# Designing a nanobody against a nucleotidyltransferase domain

The target is a nucleotidyltransferase domain-containing protein from Candidatus Acidulodesulfobacterales.

Target sequence: MKSLKTLNLKDNEVQAITELKKRILQLYPDAAIVLFGSKARGDFNKDSDIDLLILLDAAVNSKVESNIISNALSNVYLKYPDNVFNILIKNENEWNHYKGNPFLKENINKEGIYI

Starting nanobody, numbered sequentially along the chain: QVQLQESGGGLVQAGGSLRLSCAASGNIFNIVLMGWYRQAPGKERELVASIKRDDSIKYADSVKGRFTISRDNAKNTVYLQMNSLKPEDTAVYYCAAFDYRPPPGSPDIRVSRFYWGQGTQVTVSS

In silico complex, binder last:
């Protein structure tokens, strides 16, 4: 894991991200987790959201989303309730050919940190 | 922007029953899961029961067969029927709602937030 401590995040935030990564990998062992946004850039305040891209080998549908909600995000909020996660879930191949918001893709490519 | 109000807690003898209610108000259209969680003194908060928008239900093993979660969509209210109560069920019971929605102008991203009620005490005497 790339060290989250180099990002000057609060201990609570590091623990929450670490727990979320652990639970996502339990569900989808080949997943990659990319931190982006203000936490990755270092220009955040204490109320800033945690922006994560979750890249999966598998197709992303409502069942996959529901599984991550029920068996990962919900458990993390149990232990670390003061966090807000902004989640982008994509199949890795579809992300490589992403046709959506080009600024979002460019920003994540530039500032994203694999964790 | 989501408010949750629990009711129905109290003191009950072992083997008794209680019914908890949780009314949701505010910006509730993106709530994908509601549930009941509990915290006993000195313990971590744990899932008791949850119900998703599609009506799929999950229970903690310790309450299966004794507790039933249900929802009244017209009232935006979730219930927990607790039967065959045991002293180990003693805890503060919290209603929770999981909001999972796109922010304006960003259809691919989901903001996830967990809203909590203030809690209601359930005490089961032996």
């Amino acid at each position: 894991m790339k060290s989250l401590k180099t990002l000057n995040l609060k201990d609570n935030e590091v623990q929450a991200i670490t727990e979320l990564k652990k639970r996502i990998l339990q569900l989808y062992p080949d997943a990659a987790i990319v931190l982006f946004g203000s936490k990755a850039r270092g220009d955040f305040n204490k109320d800033s959201d945690i922006d994560l891209l979750i890249l999966l080998d598998a197709a992303v549908n409502s069942k996959v989303e529901s599984n991550i909600i029920s068996n990962a995000l919900s458990n993390v909020y149990l232990k670390y309730p003061d966090n807000v996660f902004n989640i982008l879930i994509k199949n890795e191949n579809e992300w490589n050919h992403y046709k959506g918001n080009p600024f979002l893709k460019e920003n994540i490519n530039k500032e994203g940190i694999y964790i | 922007q989501v408010q949750l109000q629990e009711s129905g807690g109290g003191l009950v003898q072992a083997g008794g029953s209680l019914r908890l209610s949780c009314a949701a108000s505010g910006n509730i259209f993106n709530i994908v899961l509601m549930g009941w969680y509990r915290q006993a003194p000195g313990k971590e908060r744990e899932l008791v029961a949850s119900i998703k928008r599609d009506d799929s239900i999950k229970y903690a093993d310790s309450v299966k067969g004794r507790f039933t979660i249900s929802r009244d969509n017209a009232k935006n209210t979730v219930y927990l029927q607790m039967n065959s109560l045991k002293p180990e069920d003693t805890a503060v019971y919290y209603c929770a709602a999981f909001d999972y929605r796109p922010p304006p102008g960003s259809p691919d991203i989901r903001v996830s937030r967990f809203y909590w009620g203030q809690g209601t005490q359930v005490t089961v005497s032996s």

All structures and outcomes here are computed rather than measured, and may not reflect real binding.

## 1. F98L

What happens when Phe98, in the nanobody's CDR3, becomes leucine? The mutant ranks far better and becomes the parent sequence.

Phe98 lay against the target's Ile69, Leu73, Ser74 and Tyr77, while leucine keeps only Ser74 and Tyr77. Elsewhere, the binder's Ser50 meets target Leu78, and its Asp54 hydrogen-bonds to target Ser70. The smaller hydrophobic side chain may let the nanobody settle more comfortably against this helical surface.

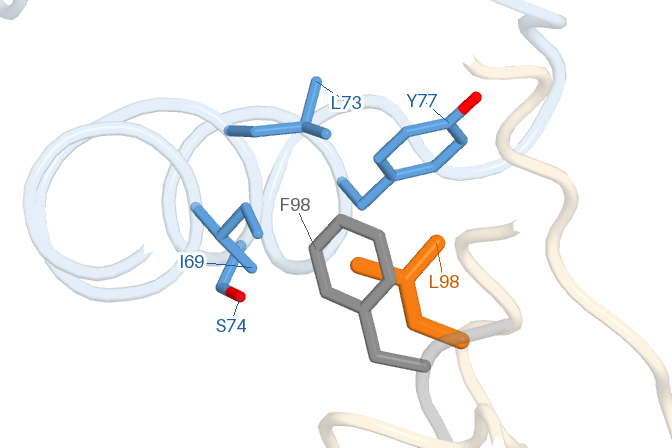
F98L with the old side chain in gray, the new one in orange, and target Ile69, Leu73, Ser74 and Tyr77 in blue. The close-ups each come from a single predicted structure, whose polar contacts are dashed; some don't hold up in repeat predictions, and the text doesn't count them.

## 2. F114M

How does methionine fare in place of Phe114, further along CDR3? The modelled interaction gets stronger, and F114M is carried forward.

Both side chains rest against the target's Tyr77 and Pro81. The binder's framework Tyr37 gains a hydrogen bond to the backbone of target Tyr77, while its Asp54 loses the bond to Ser70. Flexible methionine may mould to these target rings more easily than rigid phenylalanine.

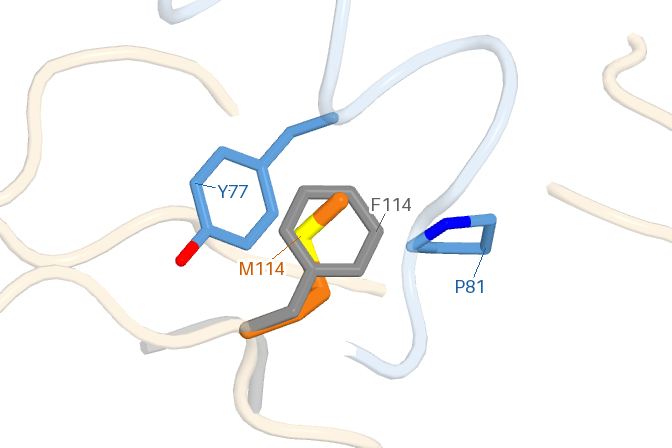
F114M beside target Tyr77 and Pro81.

## 3. S112M

What does methionine do at Ser112 of CDR3? The swap is predicted to be neutral, so the parent sequence stays.

Serine's hydroxyl hydrogen-bonded to the target's Tyr77 and the backbone of Phe85. Methionine gives up those bonds and adds contact with target Leu73, while its main chain still bonds to Tyr77 and Phe85. The binder's Tyr100 loses touch with Leu73, so gains and losses may cancel.

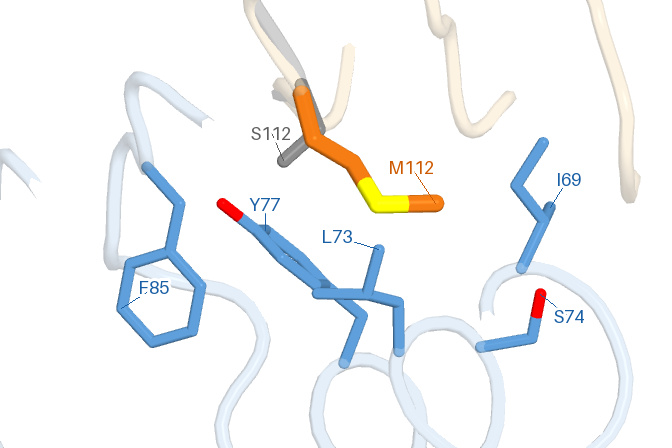
S112M among target residues including Leu73, Tyr77 and Phe85.

## 4. L98F

With Met114 in place, what if binder position 98 returns to phenylalanine? Computed binding goes down, and leucine is retained.

The ring adds the target's Leu73 to the Ser74 and Tyr77 that leucine touches. However, the binder's Ser50 parts from target Leu78, and its Lys52 loses a hydrogen bond to target Asn75. Extra bulk here seems to come at the expense of CDR2's fit.

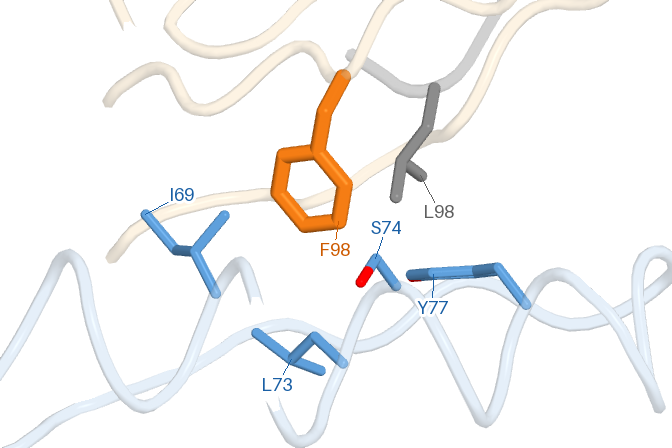
L98F with target Ile69, Leu73, Ser74 and Tyr77.

## 5. Y100H

How does histidine compare with tyrosine at position 100 of CDR3? This mutant is expected to be a weaker binder and is set aside.

Tyr100 hydrogen-bonds to the target's Glu65 and lies across Glu65, Ile69 and Leu73. Histidine keeps the bond but nestles only against Ile69, and the binder's Ser112 loses its hydroxyl bonds too. The smaller, more polar ring probably covers this largely hydrophobic patch less well.

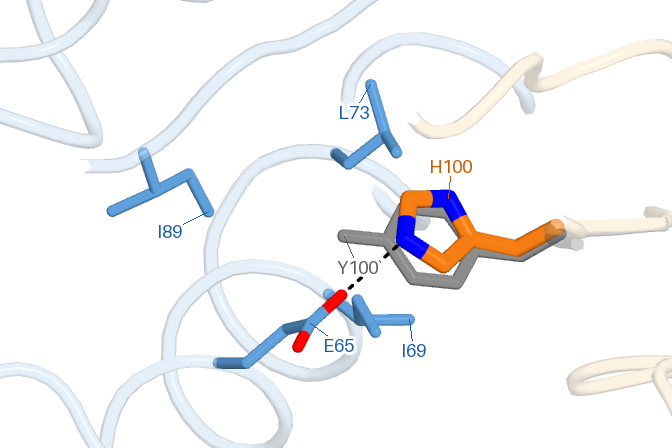
Y100H near target Glu65, Ile69, Leu73 and Ile89.

## 6. L98I

What if the binder's Leu98 becomes its isomer, isoleucine? The mutant ranks far worse, and Leu98 stays.

Where leucine sat against the target's Ser74 and Tyr77, isoleucine only grazes Ser74. The binder's Tyr37, Ser50 and Tyr100 also lose contacts, with target Tyr77, Leu78 and Leu73 respectively. Isoleucine branches closer to the backbone, which may put its bulk out of reach of Tyr77. Equal size does not guarantee equal fit.

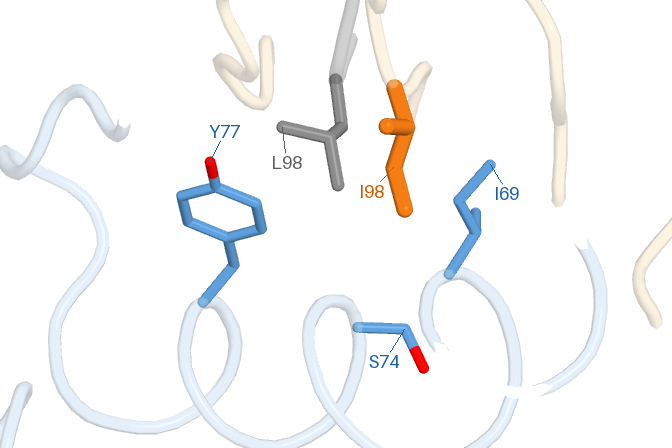
L98I alongside target Ile69, Ser74 and Tyr77.

## 7. S112W

What comes of replacing the binder's Ser112 with tryptophan? Computed binding hardly moves, and the swap is not kept.

The large ring spreads over the target's Ile69, Leu73, Tyr77 and Ile87, and the main-chain bonds survive. Serine's hydroxyl bonds vanish, though, as do the hydrogen bonds from binder Tyr100 to target Glu65 and from binder Tyr37 to target Tyr77. The new hydrophobic contact may merely offset these losses.

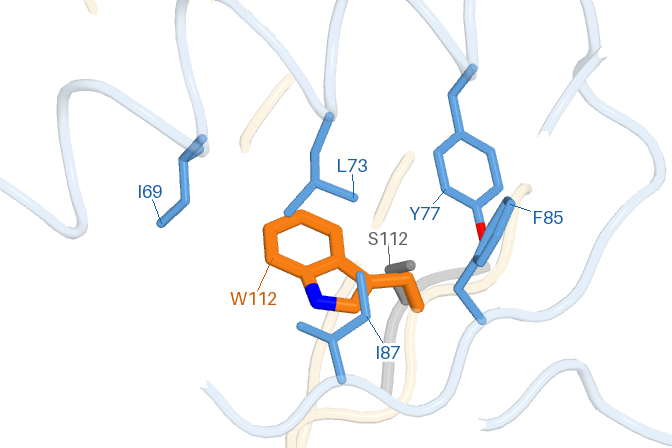
S112W amid target Ile69, Leu73, Tyr77, Phe85 and Ile87.

## 8. I109V

What is the effect of shortening Ile109 in CDR3 to valine? It ranks about level with the parent sequence, which is unchanged.

Isoleucine leaned on the target's Leu104, whereas valine only brushes Asn86, Ile87, Leu88 and Leu104. The binder's Tyr37 also loses its bond to target Tyr77. Close contact with Leu104 apparently contributes little.

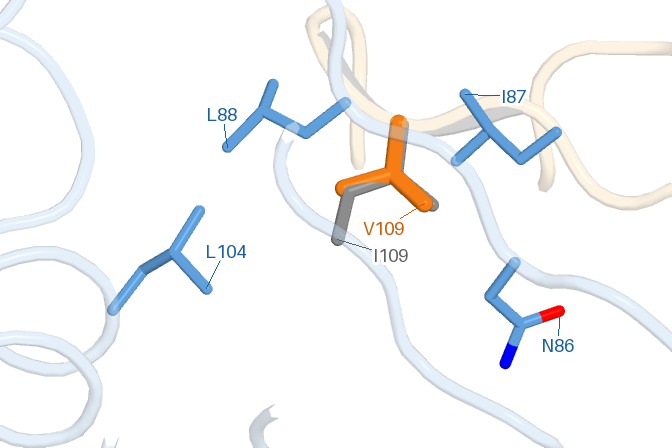
I109V next to target Asn86, Ile87, Leu88 and Leu104.

## 9. D108E

How does glutamate do in place of Asp108 in CDR3? The predicted effect is neutral, and aspartate remains.

Either acid forms a salt bridge with the target's Lys90 and a hydrogen bond to Tyr98. The longer glutamate fits less closely against target Leu88 and Lys90. Preserving the charge and the polar bonds seems to be enough.

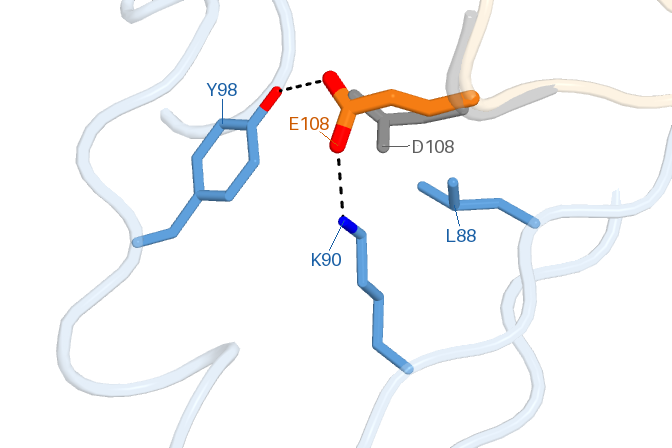
D108E with target Leu88, Lys90 and Tyr98.

## 10. R110A

What happens when Arg110 in CDR3 is trimmed to alanine? The modelled interaction is about as strong as before, and the swap is not adopted.

The salt bridge to the target's Glu65 disappears, but the backbone hydrogen bond with target Ile87 holds. Surface salt bridges often add little because water competes for both charges, which may be the case here.

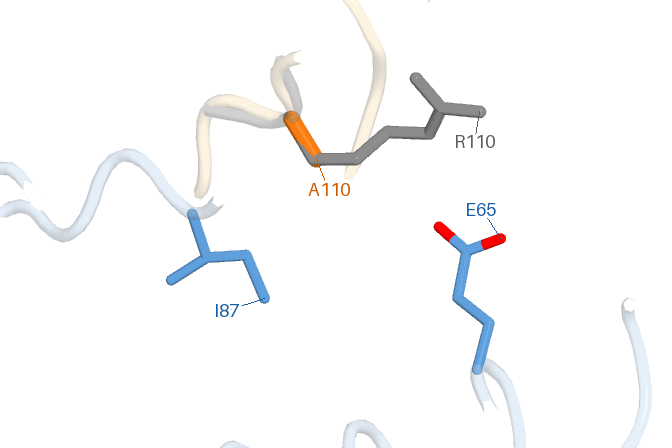
R110A near target Glu65 and Ile87.

## 11. S112A

And what does alanine do at the binder's Ser112? The swap is predicted to be beneficial and joins the parent sequence.

Serine's hydroxyl bonds go, but the main chain stays bonded to the target's Tyr77 and Phe85, and the methyl group tucks against Leu73 and Tyr77. Methionine and tryptophan also reached Leu73 without a net gain. Alanine may suit this nonpolar spot because it is small enough to leave the binder's Tyr100 undisturbed, which neither of them did.

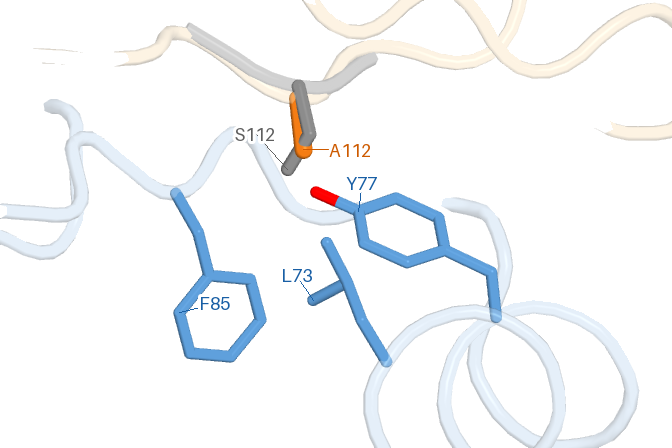
S112A beside target Leu73, Tyr77 and Phe85.

## 12. V111H

What follows if Val111 in CDR3 becomes histidine? The ranking is essentially unchanged, so valine stays.

Valine only skimmed the target's strand at Val84, Phe85 and Asn86. Histidine hydrogen-bonds to Asn86, but the binder's Asp108 and Ala112 lose contact with target Leu88 and Leu73 respectively. The new bond may just balance that loosening.

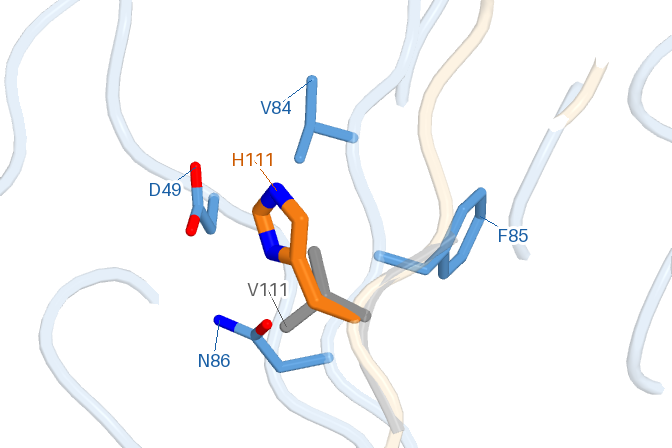
V111H with target Asp49, Val84, Phe85 and Asn86.

## 13. S106Q

How does the design respond to glutamine at Ser106 of CDR3? Computed binding holds steady, and the parent sequence is kept.

Neither residue makes lasting contact with the target. Exchanging one polar side chain for another away from the interface would be expected to matter little.

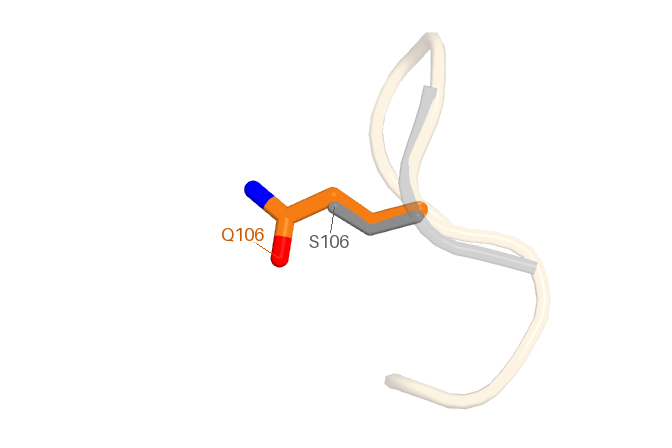
S106Q, with no target residue close enough to be drawn.

## 14. D108E

Now that the binder carries Ala112, how does D108E fare? It again ranks about the same and is left out.

Glutamate retains aspartate's salt bridge to the target's Lys90 and hydrogen bond to Tyr98, while giving up the snug fit against Leu88 and Lys90. In both backgrounds, the position tolerates either length of acid.

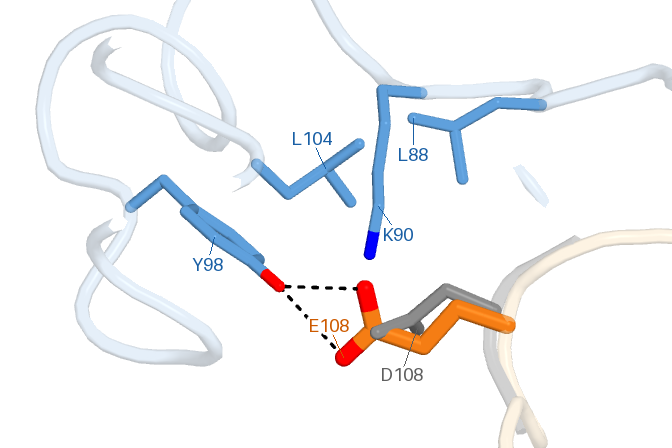
D108E among target Leu88, Lys90, Tyr98 and Leu104.

## 15. D54N

What if Asp54 in CDR2 becomes asparagine? This mutant is predicted to bind about as well as the parent sequence and does not replace it.

Both side chains make only glancing contact with the target's Ser70. The negative charge seems to have little role at this edge of the interface.

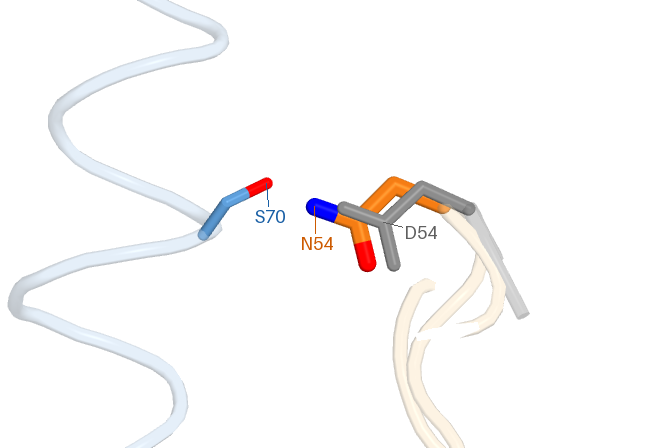
D54N near target Ser70.

## 16. V111R

What does arginine do in place of the binder's Val111? The swap is neutral in the model and is not carried forward.

Unlike the loosely touching valine, arginine lies along the target's Val84 and Asn86 and forms a salt bridge with Asp49. As with histidine, the binder's Asp108 loses contact with target Leu88, and a new polar interaction brings no net gain.

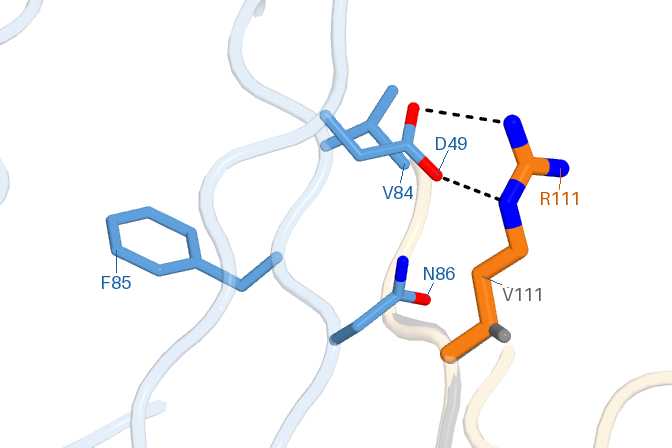
V111R alongside target Asp49, Val84, Phe85 and Asn86.

## 17. R110P

How does proline fare at the binder's Arg110? The modelled interaction gets much weaker, so arginine stays.

The salt bridge to the target's Glu65 is lost, but alanine lost it harmlessly, and a backbone bond with target Ile87 persists. More likely, proline's rigid ring distorts the loop. The binder's Ile109 shifts onto target Phe36 and Ile87, its Asp108 loosens from Leu88 and Lys90, and its Tyr100 leaves Leu73.

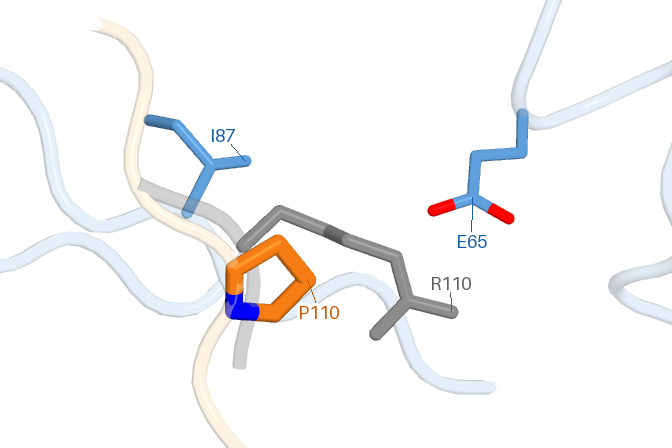
R110P with target Glu65 and Ile87.

## 18. S50V

What happens when valine replaces Ser50 in CDR2? The ranking barely changes, and serine is retained.

Serine only grazed the target's Leu78, and valine sits properly against it. The binder's Leu33 loses its own contact with Leu78, however, so one hydrophobic partner may simply substitute for another.

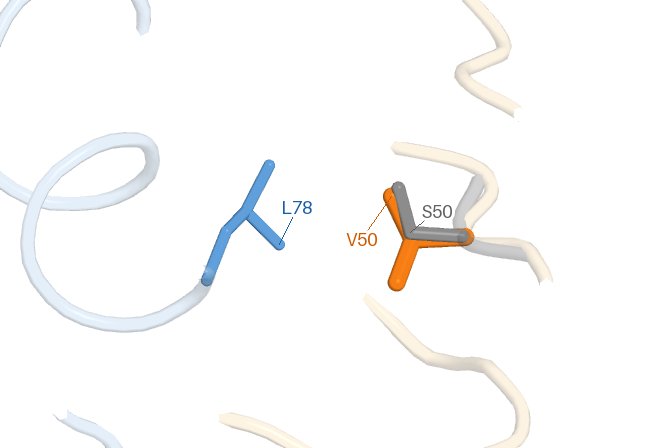
S50V beside target Leu78.

## What the predictions favor for this target

The best design carries F98L, F114M and S112A. It ranks far better than the start, and its interface is predicted with confidence.

Final sequence: QVQLQESGGGLVQAGGSLRLSCAASGNIFNIVLMGWYRQAPGKERELVASIKRDDSIKYADSVKGRFTISRDNAKNTVYLQMNSLKPEDTAVYYCAALDYRPPPGSPDIRVARMYWGQGTQVTVSS

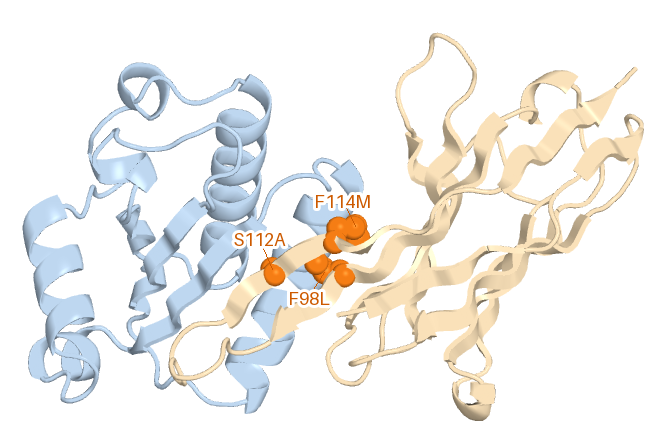
The final complex, with the target in pale blue, the binder in pale orange and the side chains that differ from the start as orange spheres.

CDR3 carries most of the modelled interface, covering the target's helical surface around Ile69, Leu73 and Tyr77 and making backbone bonds to its strand at Phe85 and Ile87. The binder's Leu33 and Leu47 add contact with target Leu78.

The predictions favor hydrophobic side chains of well-matched shape around target Tyr77: leucine at binder position 98, small alanine at 112 and flexible methionine at 114. At binder position 100 they prefer tyrosine to histidine, probably because it both bonds to target Glu65 and covers Ile69 and Leu73. Either acid serves at binder position 108, opposite target Lys90 and Tyr98. The swaps tried at binder positions 50, 54, 106, 109 and 111 make little difference, even when they add polar bonds.

In the binder, the predictions argue against phenylalanine at 98 and histidine at 100, and most strongly against isoleucine at 98 and proline at 110, where the shape of the backbone seems to matter more than the charge.